The surface that the binder covered ran from a short helix near the target's N terminus, across a row of strands bearing aromatic and basic side chains, to a series of mostly polar loops. The target was a pentapeptide repeat-containing protein from Bacillales, and the binder was a helical minibinder of 78 residues. Nothing here was measured: all structures and outcomes came from a structure prediction model.

Target sequence: MSIDNELFSDIVRYEHVTISGTTIKNSNVGSPIFWNCNLNQLVFDTCDLNNARFFADTMIDHCTFIRSDLRSVGTAKGEAVFTNCEFSSCDMRGMTLENATFIDCTFVKCRFNDRILQAANIVNCSFTGKLIDITFEGNGKPKLIANFENCILEGVRFVNCT

Starting binder sequence: MSEEFRRRVREAVRALVKKLSKLTLEEVLKSDEAELLIAKVEIKNFRLNGNYSADFTEKTKRAVEEMIREEYPAYKAQ

Co-folded model of the target and the binder:
């Protein structure tokens, strides 16, 4: 307990929690750590969620993220799964999604400039809007093979690194 | 990481290694506790430096993992 009291006291962890059916607007949600959580039918509208962590086997289902800051979001531990989610006009730069899966998700007018596809499994997803000349680029680790099935891409570029 | 932040992180790493004293180094590095500590350090380091890149996040993770190796007792690393 002592190691968390002063340095990390403002970081909230949710563990084995189900959060469902609500809308969160114009909020600084912070950088929560979700561990084995079920997030269902949530709407984040104009929220700050930078550096949030979706760890273990956290499920994010039928959630909508609108005009929200998702910079540096990560999924390093476990296999977080996003299903039937919509990301519209979100800042998604710097995400670390090595073990994440996205199924039936839609990304509209989102900002990307990192390796979202290097380690993510993307199934039946759509990418539309102003994704022009954005490069997804690998950064040094042995590459994981990303699956990319039935996705729609407009103006997106992939730099294949080893 | 600034020297002061690095020093405080190392204190947290020492507490982690003591808490998991019955585990091997490999088990500590793969533990849920280590992953949670790494995530917390990544969050604080981002807030202090404003660097949102995946490279910066990965460098932070590697730095904490190296601290774990340094603080793990040498006679148990076998």
């Amino acid at each position: 307990m002592s190691i968390d009291n002063e340095l990390f006291s403002d970081i909230v962890r949710y563990e084995h929690v189900t959060i469902s059916g609500t809308t969160i607007k114009n909020s600084n949600v912070g950088s929560p750590i979700f561990w084995n959580c079920n997030l269902n039918q949530l709407v984040f509208d104009t929220c700050d969620l930078n550096n949030a962590r979706f760890f273990a086997d956290t499920m994010i289902d039928h959630c909508t993220f609108i005009r929200s800051d998702l910079r540096s979001v990560g999924t390093a531990k476990g296999e977080a799964v996003f299903t039937n989610c919509e990301f519209s006009s979100c800042d998604m730069r710097g995400m670390t999604l090595e073990n994440a899966t996205f199924i039936d998700c839609t990304f509209v007018k989102c900002r990307f400039n990192d390796r979202i596809l290097q380690a993510a499994n993307i199934v039946n997803c759509s990418f539309t809007g102003k994704l022009i000349d954005i490069t997804f680029e690998g950064n040094g680790k042995p590459k994981l093979i990303a699956n990319f099935e039935n996705c729609i891409l407009e103006g997106v570029r992939f730099v294949n690194c080893t | 990481m600034s020297e002061e932040f690095r020093r405080r992180v190392r204190e947290a790493v020492r507490a982690l290694v003591k808490k998991l004293s019955k585990l091997t180094l490999e088990e500590v590095l793969k533990s849920d506790e280590a992953e949670l500590l790494i995530a917390k350090v990544e969050i604080k380091n981002f807030r202090l430096n404003g660097n949102y890149s995946a490279d910066f996040t990965e460098k932070t993770k590697r730095a904490v993992e190296e601290m774990i190796r340094e603080e793990y007792p040498a006679y148990k690393a076998q």

The binder's third helix made most of the contacts, with the first helix beside the target's N-terminal helix and the fourth near the loops at the other end. Each round made one change to the running best, which was at first the starting design.

The first round, E42D, shortened a glutamate in the binder's third helix that formed a salt bridge with the target's Arg53. The variant was predicted to bind worse. Asp42 still made the salt bridge, so the contacts alone did not explain the loss, though the shorter side chain may have reached the arginine with poorer geometry.

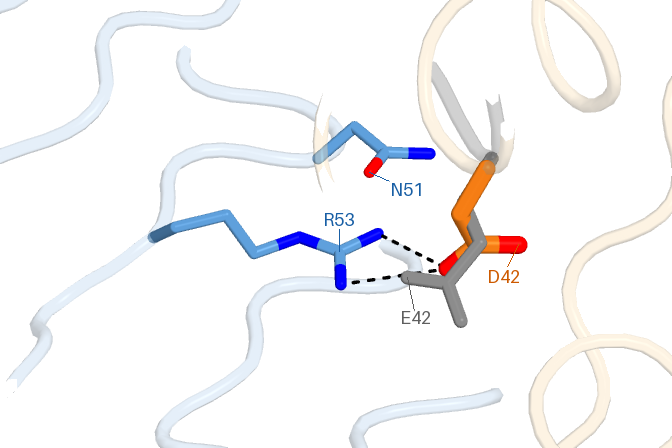
E42D beside the target's Asn51 and Arg53, with the old side chain in gray, the new one in orange and target residues in blue. These views use one predicted model apiece and draw its polar contacts as dashes; a bond that most other predictions lack is treated as absent in the text.

Next, A12L enlarged an alanine in the first helix that only grazed the target's Phe8. Predicted binding stayed about the same, and the change was not kept. Leu12 lay against the target's Ile3, Asp4 and Phe8, but the binder's Val41 lost contact with Phe8, and its Lys40 came close to the target's like-charged Arg13. Gains and losses may have cancelled.

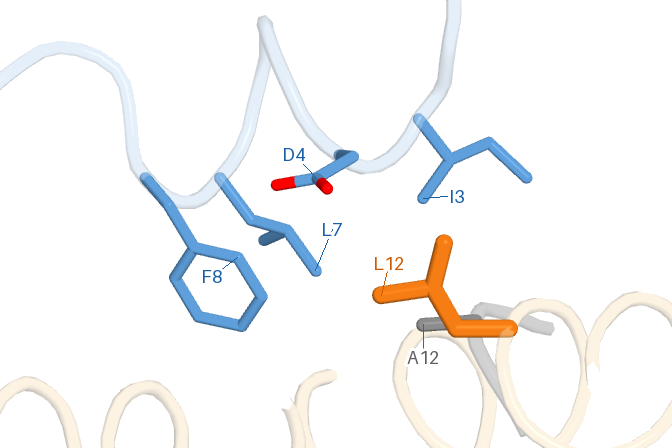
A12L with the target's Ile3, Asp4, Leu7 and Phe8.

A15E, a turn further along the same helix, replaced an alanine that had no lasting contact with the target. This variant came out ahead in the prediction and became the running best. Glu15 rested against the target's Ser2 and Ile3 and hydrogen-bonded to the backbone of Ile3 and Asp4, while the binder's Glu11 also met Ile3. The start of a helix exposes backbone NH groups and carries a partial positive charge, which probably made it a good partner for a carboxylate.

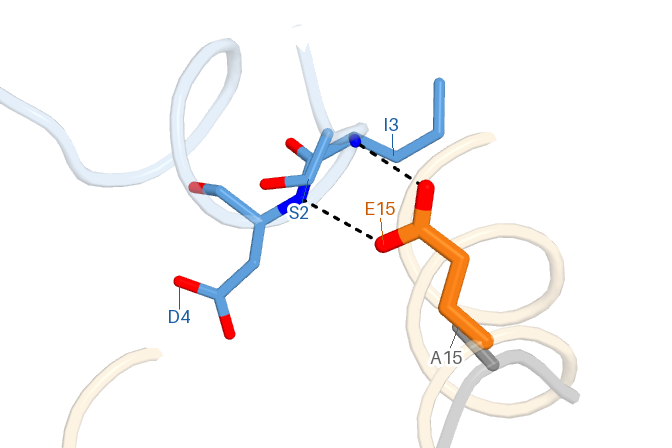
A15E with the target's Ser2, Ile3 and Asp4.

With Glu15 in place, A12Y revisited the binder's Ala12, which now brushed the target's Ile3 and Leu7. The prediction was essentially unchanged, so alanine stayed. Tyr12 touched the target's Ile3, Asp4, Leu7 and Phe8 and hydrogen-bonded to the backbone of Ile3 and Asp4, but the binder's Glu15 lost its bonds to that same backbone. The tyrosine seemed to have traded one set of interactions for another.

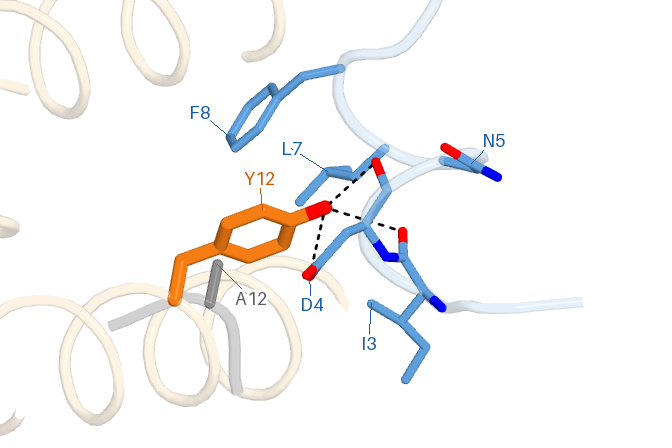
A12Y with the target's residues from Ile3 to Phe8.

R47P put proline in place of an arginine, late in the third helix, that hydrogen-bonded to the target's Ser31. The change was predicted to impair binding severely. Pro47 made no stable contact, and the binder's nearby Tyr52 lost its hydrogen bonds to the target's Ser72 and Arg93. Proline lacks the backbone NH that a helix relies on, so it probably disturbed the helix end and the following loop as well as removing the arginine's bond.

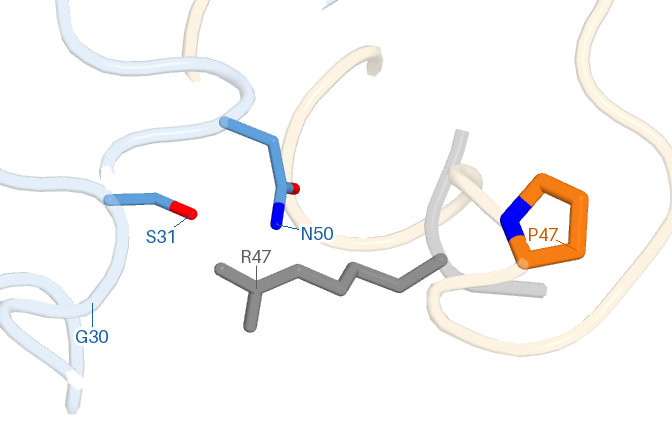
R47P with the target's Gly30, Ser31 and Asn50.

Back in the first helix, R8M replaced an arginine that formed a salt bridge with the target's Glu6 and leaned on Leu7. This variant fell far behind in the prediction, and the model could not place it on the target with confidence, leaving no new contacts to interpret. Methionine offers a long nonpolar chain but no charge, which suggested that the charged tip of arginine mattered here.

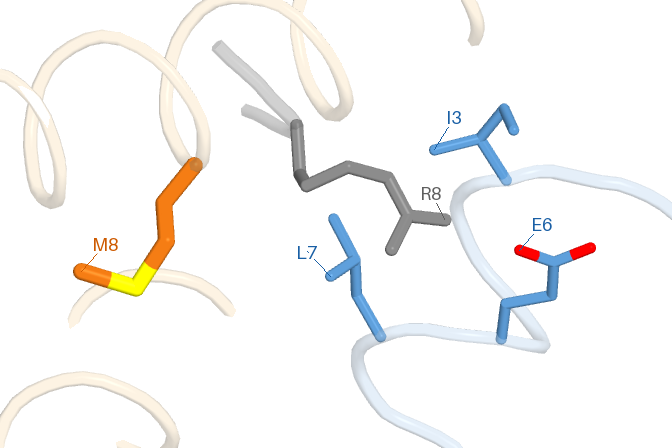
R8M, laid onto the earlier design's pose, with the target's Ile3, Glu6 and Leu7.

The next round, L36D, changed a third-helix leucine that sat against the target's Arg13, Ile33 and Trp35. The design was predicted to bind far worse, and no reliable arrangement of the complex emerged. Although an arginine was nearby, the isoleucine and tryptophan made this patch largely nonpolar, and stripping water from a short carboxylate to bury it there was probably costly.

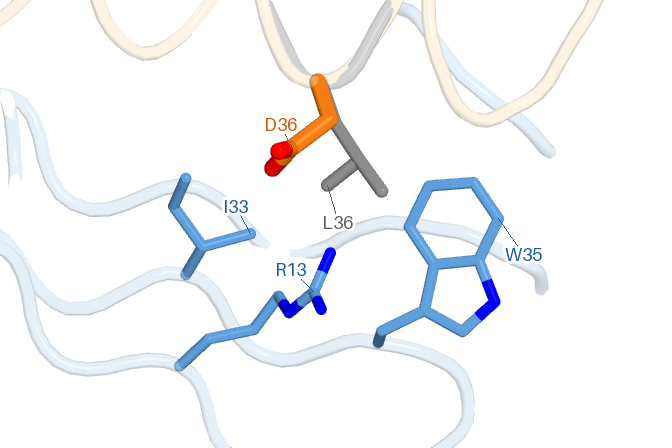
L36D, superimposed on the earlier design's pose, with the target's Arg13, Ile33 and Trp35.

F46N exchanged a third-helix phenylalanine, whose ring lay on the target's Asn50 and Asn51, for a small amide. The change was predicted to improve binding and was carried forward with A15E. Asn46 hydrogen-bonded to the target's Asn51, and the binder's Tyr52 left the target's Arg93 to settle against Asn50, Asn51 and Ser72. A compact polar side chain probably suited this asparagine-rich loop, and removing the ring may have made room for the tyrosine.

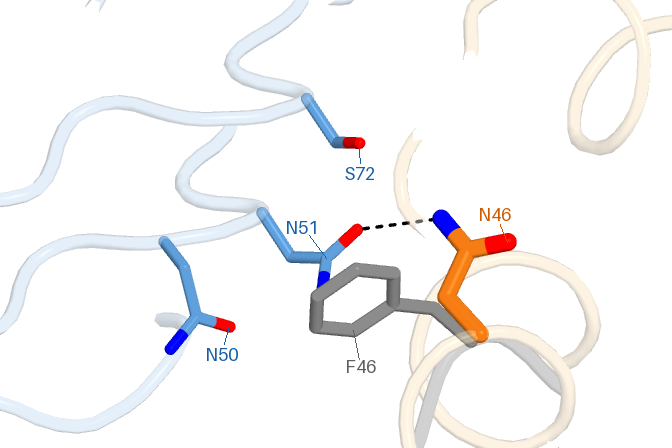
F46N with the target's Asn50, Asn51 and Ser72.

L36K then brought a positive charge to the place of the binder's Leu36, still in contact with the target's Arg13, Ile33 and Trp35. Predicted binding was far worse, and the variant's position on the target was too uncertain to read. Lysine may have been repelled by Arg13, but since both charges had fared badly, the simpler inference was that this patch disfavored a buried charge of either sign.

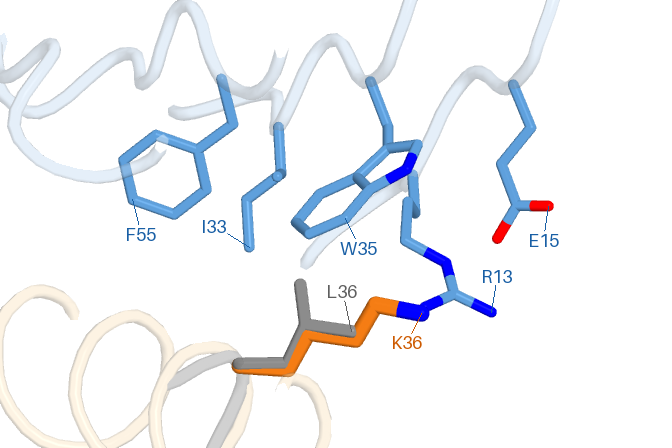
L36K, laid onto the earlier design's pose, with the target's Arg13, Glu15, Ile33, Trp35 and Phe55.

In the fourth helix, E58Y replaced a glutamate that made no consistent contact with the target. The variant was predicted to bind better and became the running best, retaining A15E and F46N. Tyr58 lay against the target's Thr96 and hydrogen-bonded to Glu98, and the binder's Thr57 regained contact with Thr96. Tyrosine probably helped by supplying both a ring for packing and a hydrogen-bond donor for an acidic residue that glutamate would tend to repel.

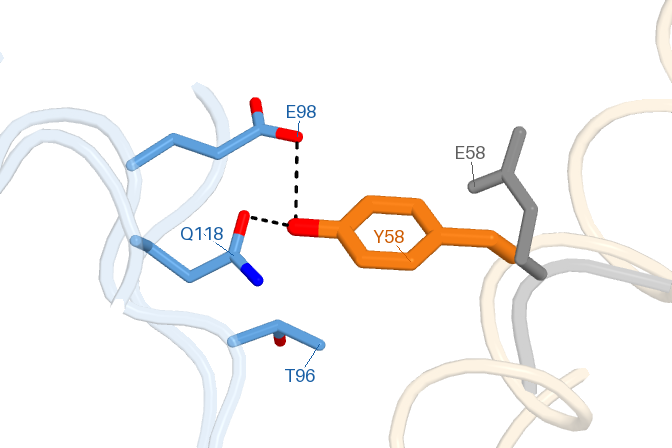
E58Y with the target's Thr96, Glu98 and Gln118.

E42Q removed the charge, while preserving the length, of the binder's glutamate paired with the target's Arg53. It came out about level in the prediction and was not adopted. Gln42 made a hydrogen bond to Arg53 in place of the salt bridge. Read alongside E42D, this suggested that reach mattered more than charge at this position.

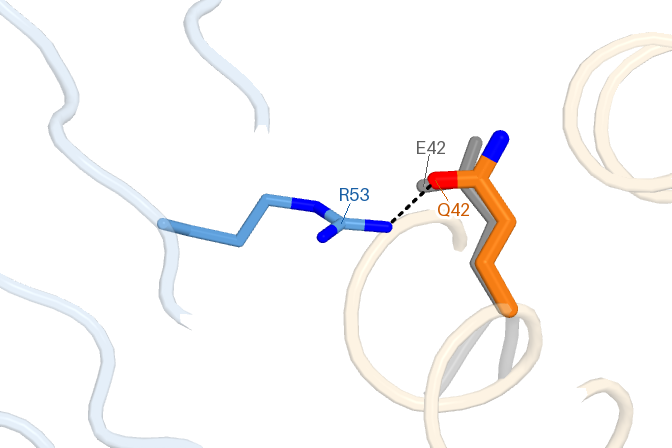
E42Q with the target's Arg53.

In the loop before the fourth helix, S53T added a methyl group to a serine that only skimmed the target's Ser72 and Gly94. There was no clear difference in predicted binding, and serine was retained. Thr53 was just as loosely engaged with the same residues, so the methyl group presumably had little to add or disturb.

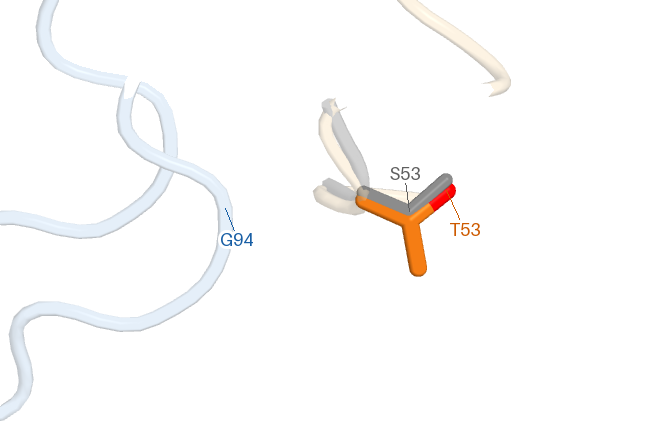
S53T with the target's Gly94.

N46Q lengthened the binder's recently introduced asparagine, which hydrogen-bonded to the target's Asn51. The longer amide came out behind in the prediction. Gln46 kept a hydrogen bond to Asn51, so the contacts gave no clear cause. With asparagine ahead of both phenylalanine and glutamine, small size may have counted as much as polarity.

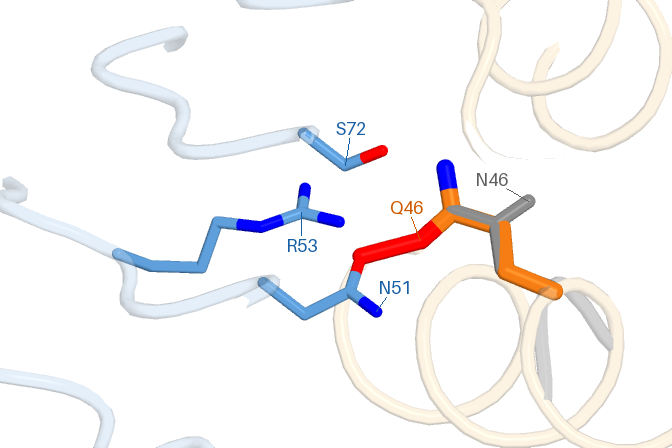
N46Q with the target's Asn51, Arg53 and Ser72.

I43L swapped one isomer for another in the third helix, where isoleucine nestled among the target's Ile11, Ser31, Ile33, Asn51 and Arg53. The variant was predicted to bind far worse. Leu43 still touched Ile11, Ser31 and Asn51 but no longer met Ile33 or Arg53. Leucine branches one carbon further from the backbone, and that shape apparently fitted this central site poorly despite the similar hydrophobicity.

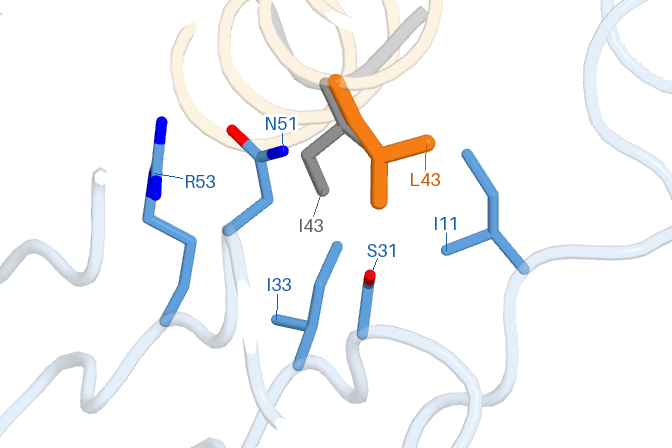
I43L with the target's Ile11, Ser31, Ile33, Asn51 and Arg53.

L36Q placed a neutral polar side chain where the binder's leucine contacted the target's Arg13, Ile33 and Trp35. It was predicted to impair binding. Gln36 stayed against Arg13 and Trp35 and hydrogen-bonded to the arginine, but lost touch with Ile33. The setback was milder than with aspartate or lysine, consistent with a site that preferred a nonpolar side chain and tolerated charge least.

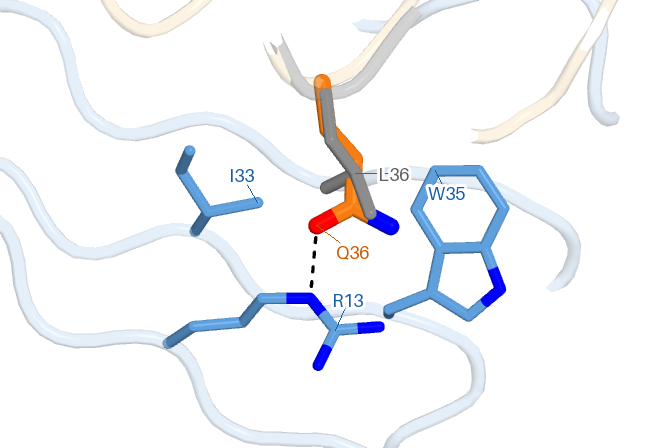
L36Q with the target's Arg13, Ile33 and Trp35.

T57L substituted a larger, nonpolar residue for a fourth-helix threonine that rested on the target's Thr96. The prediction put this variant behind the running best. Leu57 made only glancing contact with the target's Arg53, Ser72 and Thr96, and the binder's Tyr52 lost contact with the target's Asn51. The binder's Asn46 gained a hydrogen bond to Ser72, but this seemingly did not make up for the looser fit of leucine.

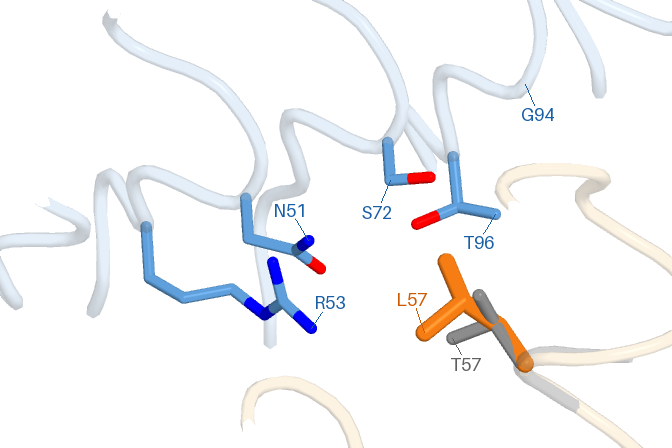
T57L with the target's Asn51, Arg53, Ser72, Gly94 and Thr96.

The best design overall carried A15E, F46N and E58Y. It was predicted to bind far better than the starting design, and its interface was modelled with confidence.

Final binder sequence: MSEEFRRRVREAVRELVKKLSKLTLEEVLKSDEAELLIAKVEIKNNRLNGNYSADFTYKTKRAVEEMIREEYPAYKAQ

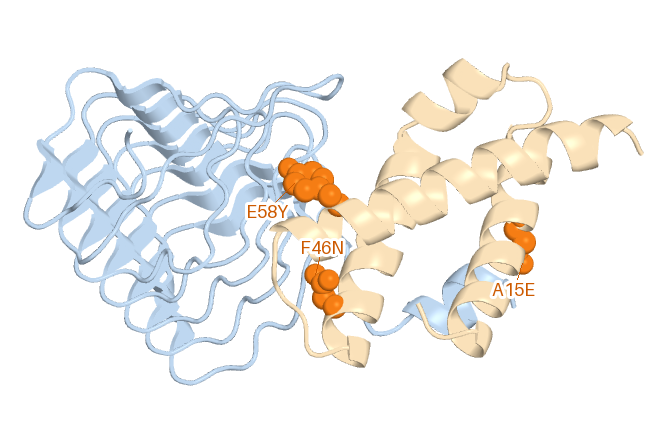
The whole final complex, with the target in pale blue, the binder in pale orange and the side chains that differ from the start as orange spheres.

For this target, the predictions favored a nonpolar center on the binder's third helix, with Leu36 against the target's Ile33 and Trp35, and Ile43 fitted among the target's Ile11, Ile33 and Arg53. Around it, they favored arginine at binder position 8 for the target's Glu6, arginine at 47 for Asp10 and Ser31, and a polar side chain of glutamate's length at 42 for Arg53. The binder's Leu37, Lys40, Val41 and Lys44 surrounded the target's Phe8, though these positions were never varied.

The predicted gains came from matching the target's polar edges: glutamate at binder position 15 for the exposed start of the N-terminal helix, a small amide at 46 for Asn51, and tyrosine at 58 for Thr96 and Glu98. Extra bulk at 12 or 53 brought no clear benefit. The predictions argued against charged or polar residues at 36, leucine at 43 or 57, methionine at 8, proline at 47, a shorter side chain at 42 and a larger one than asparagine at 46.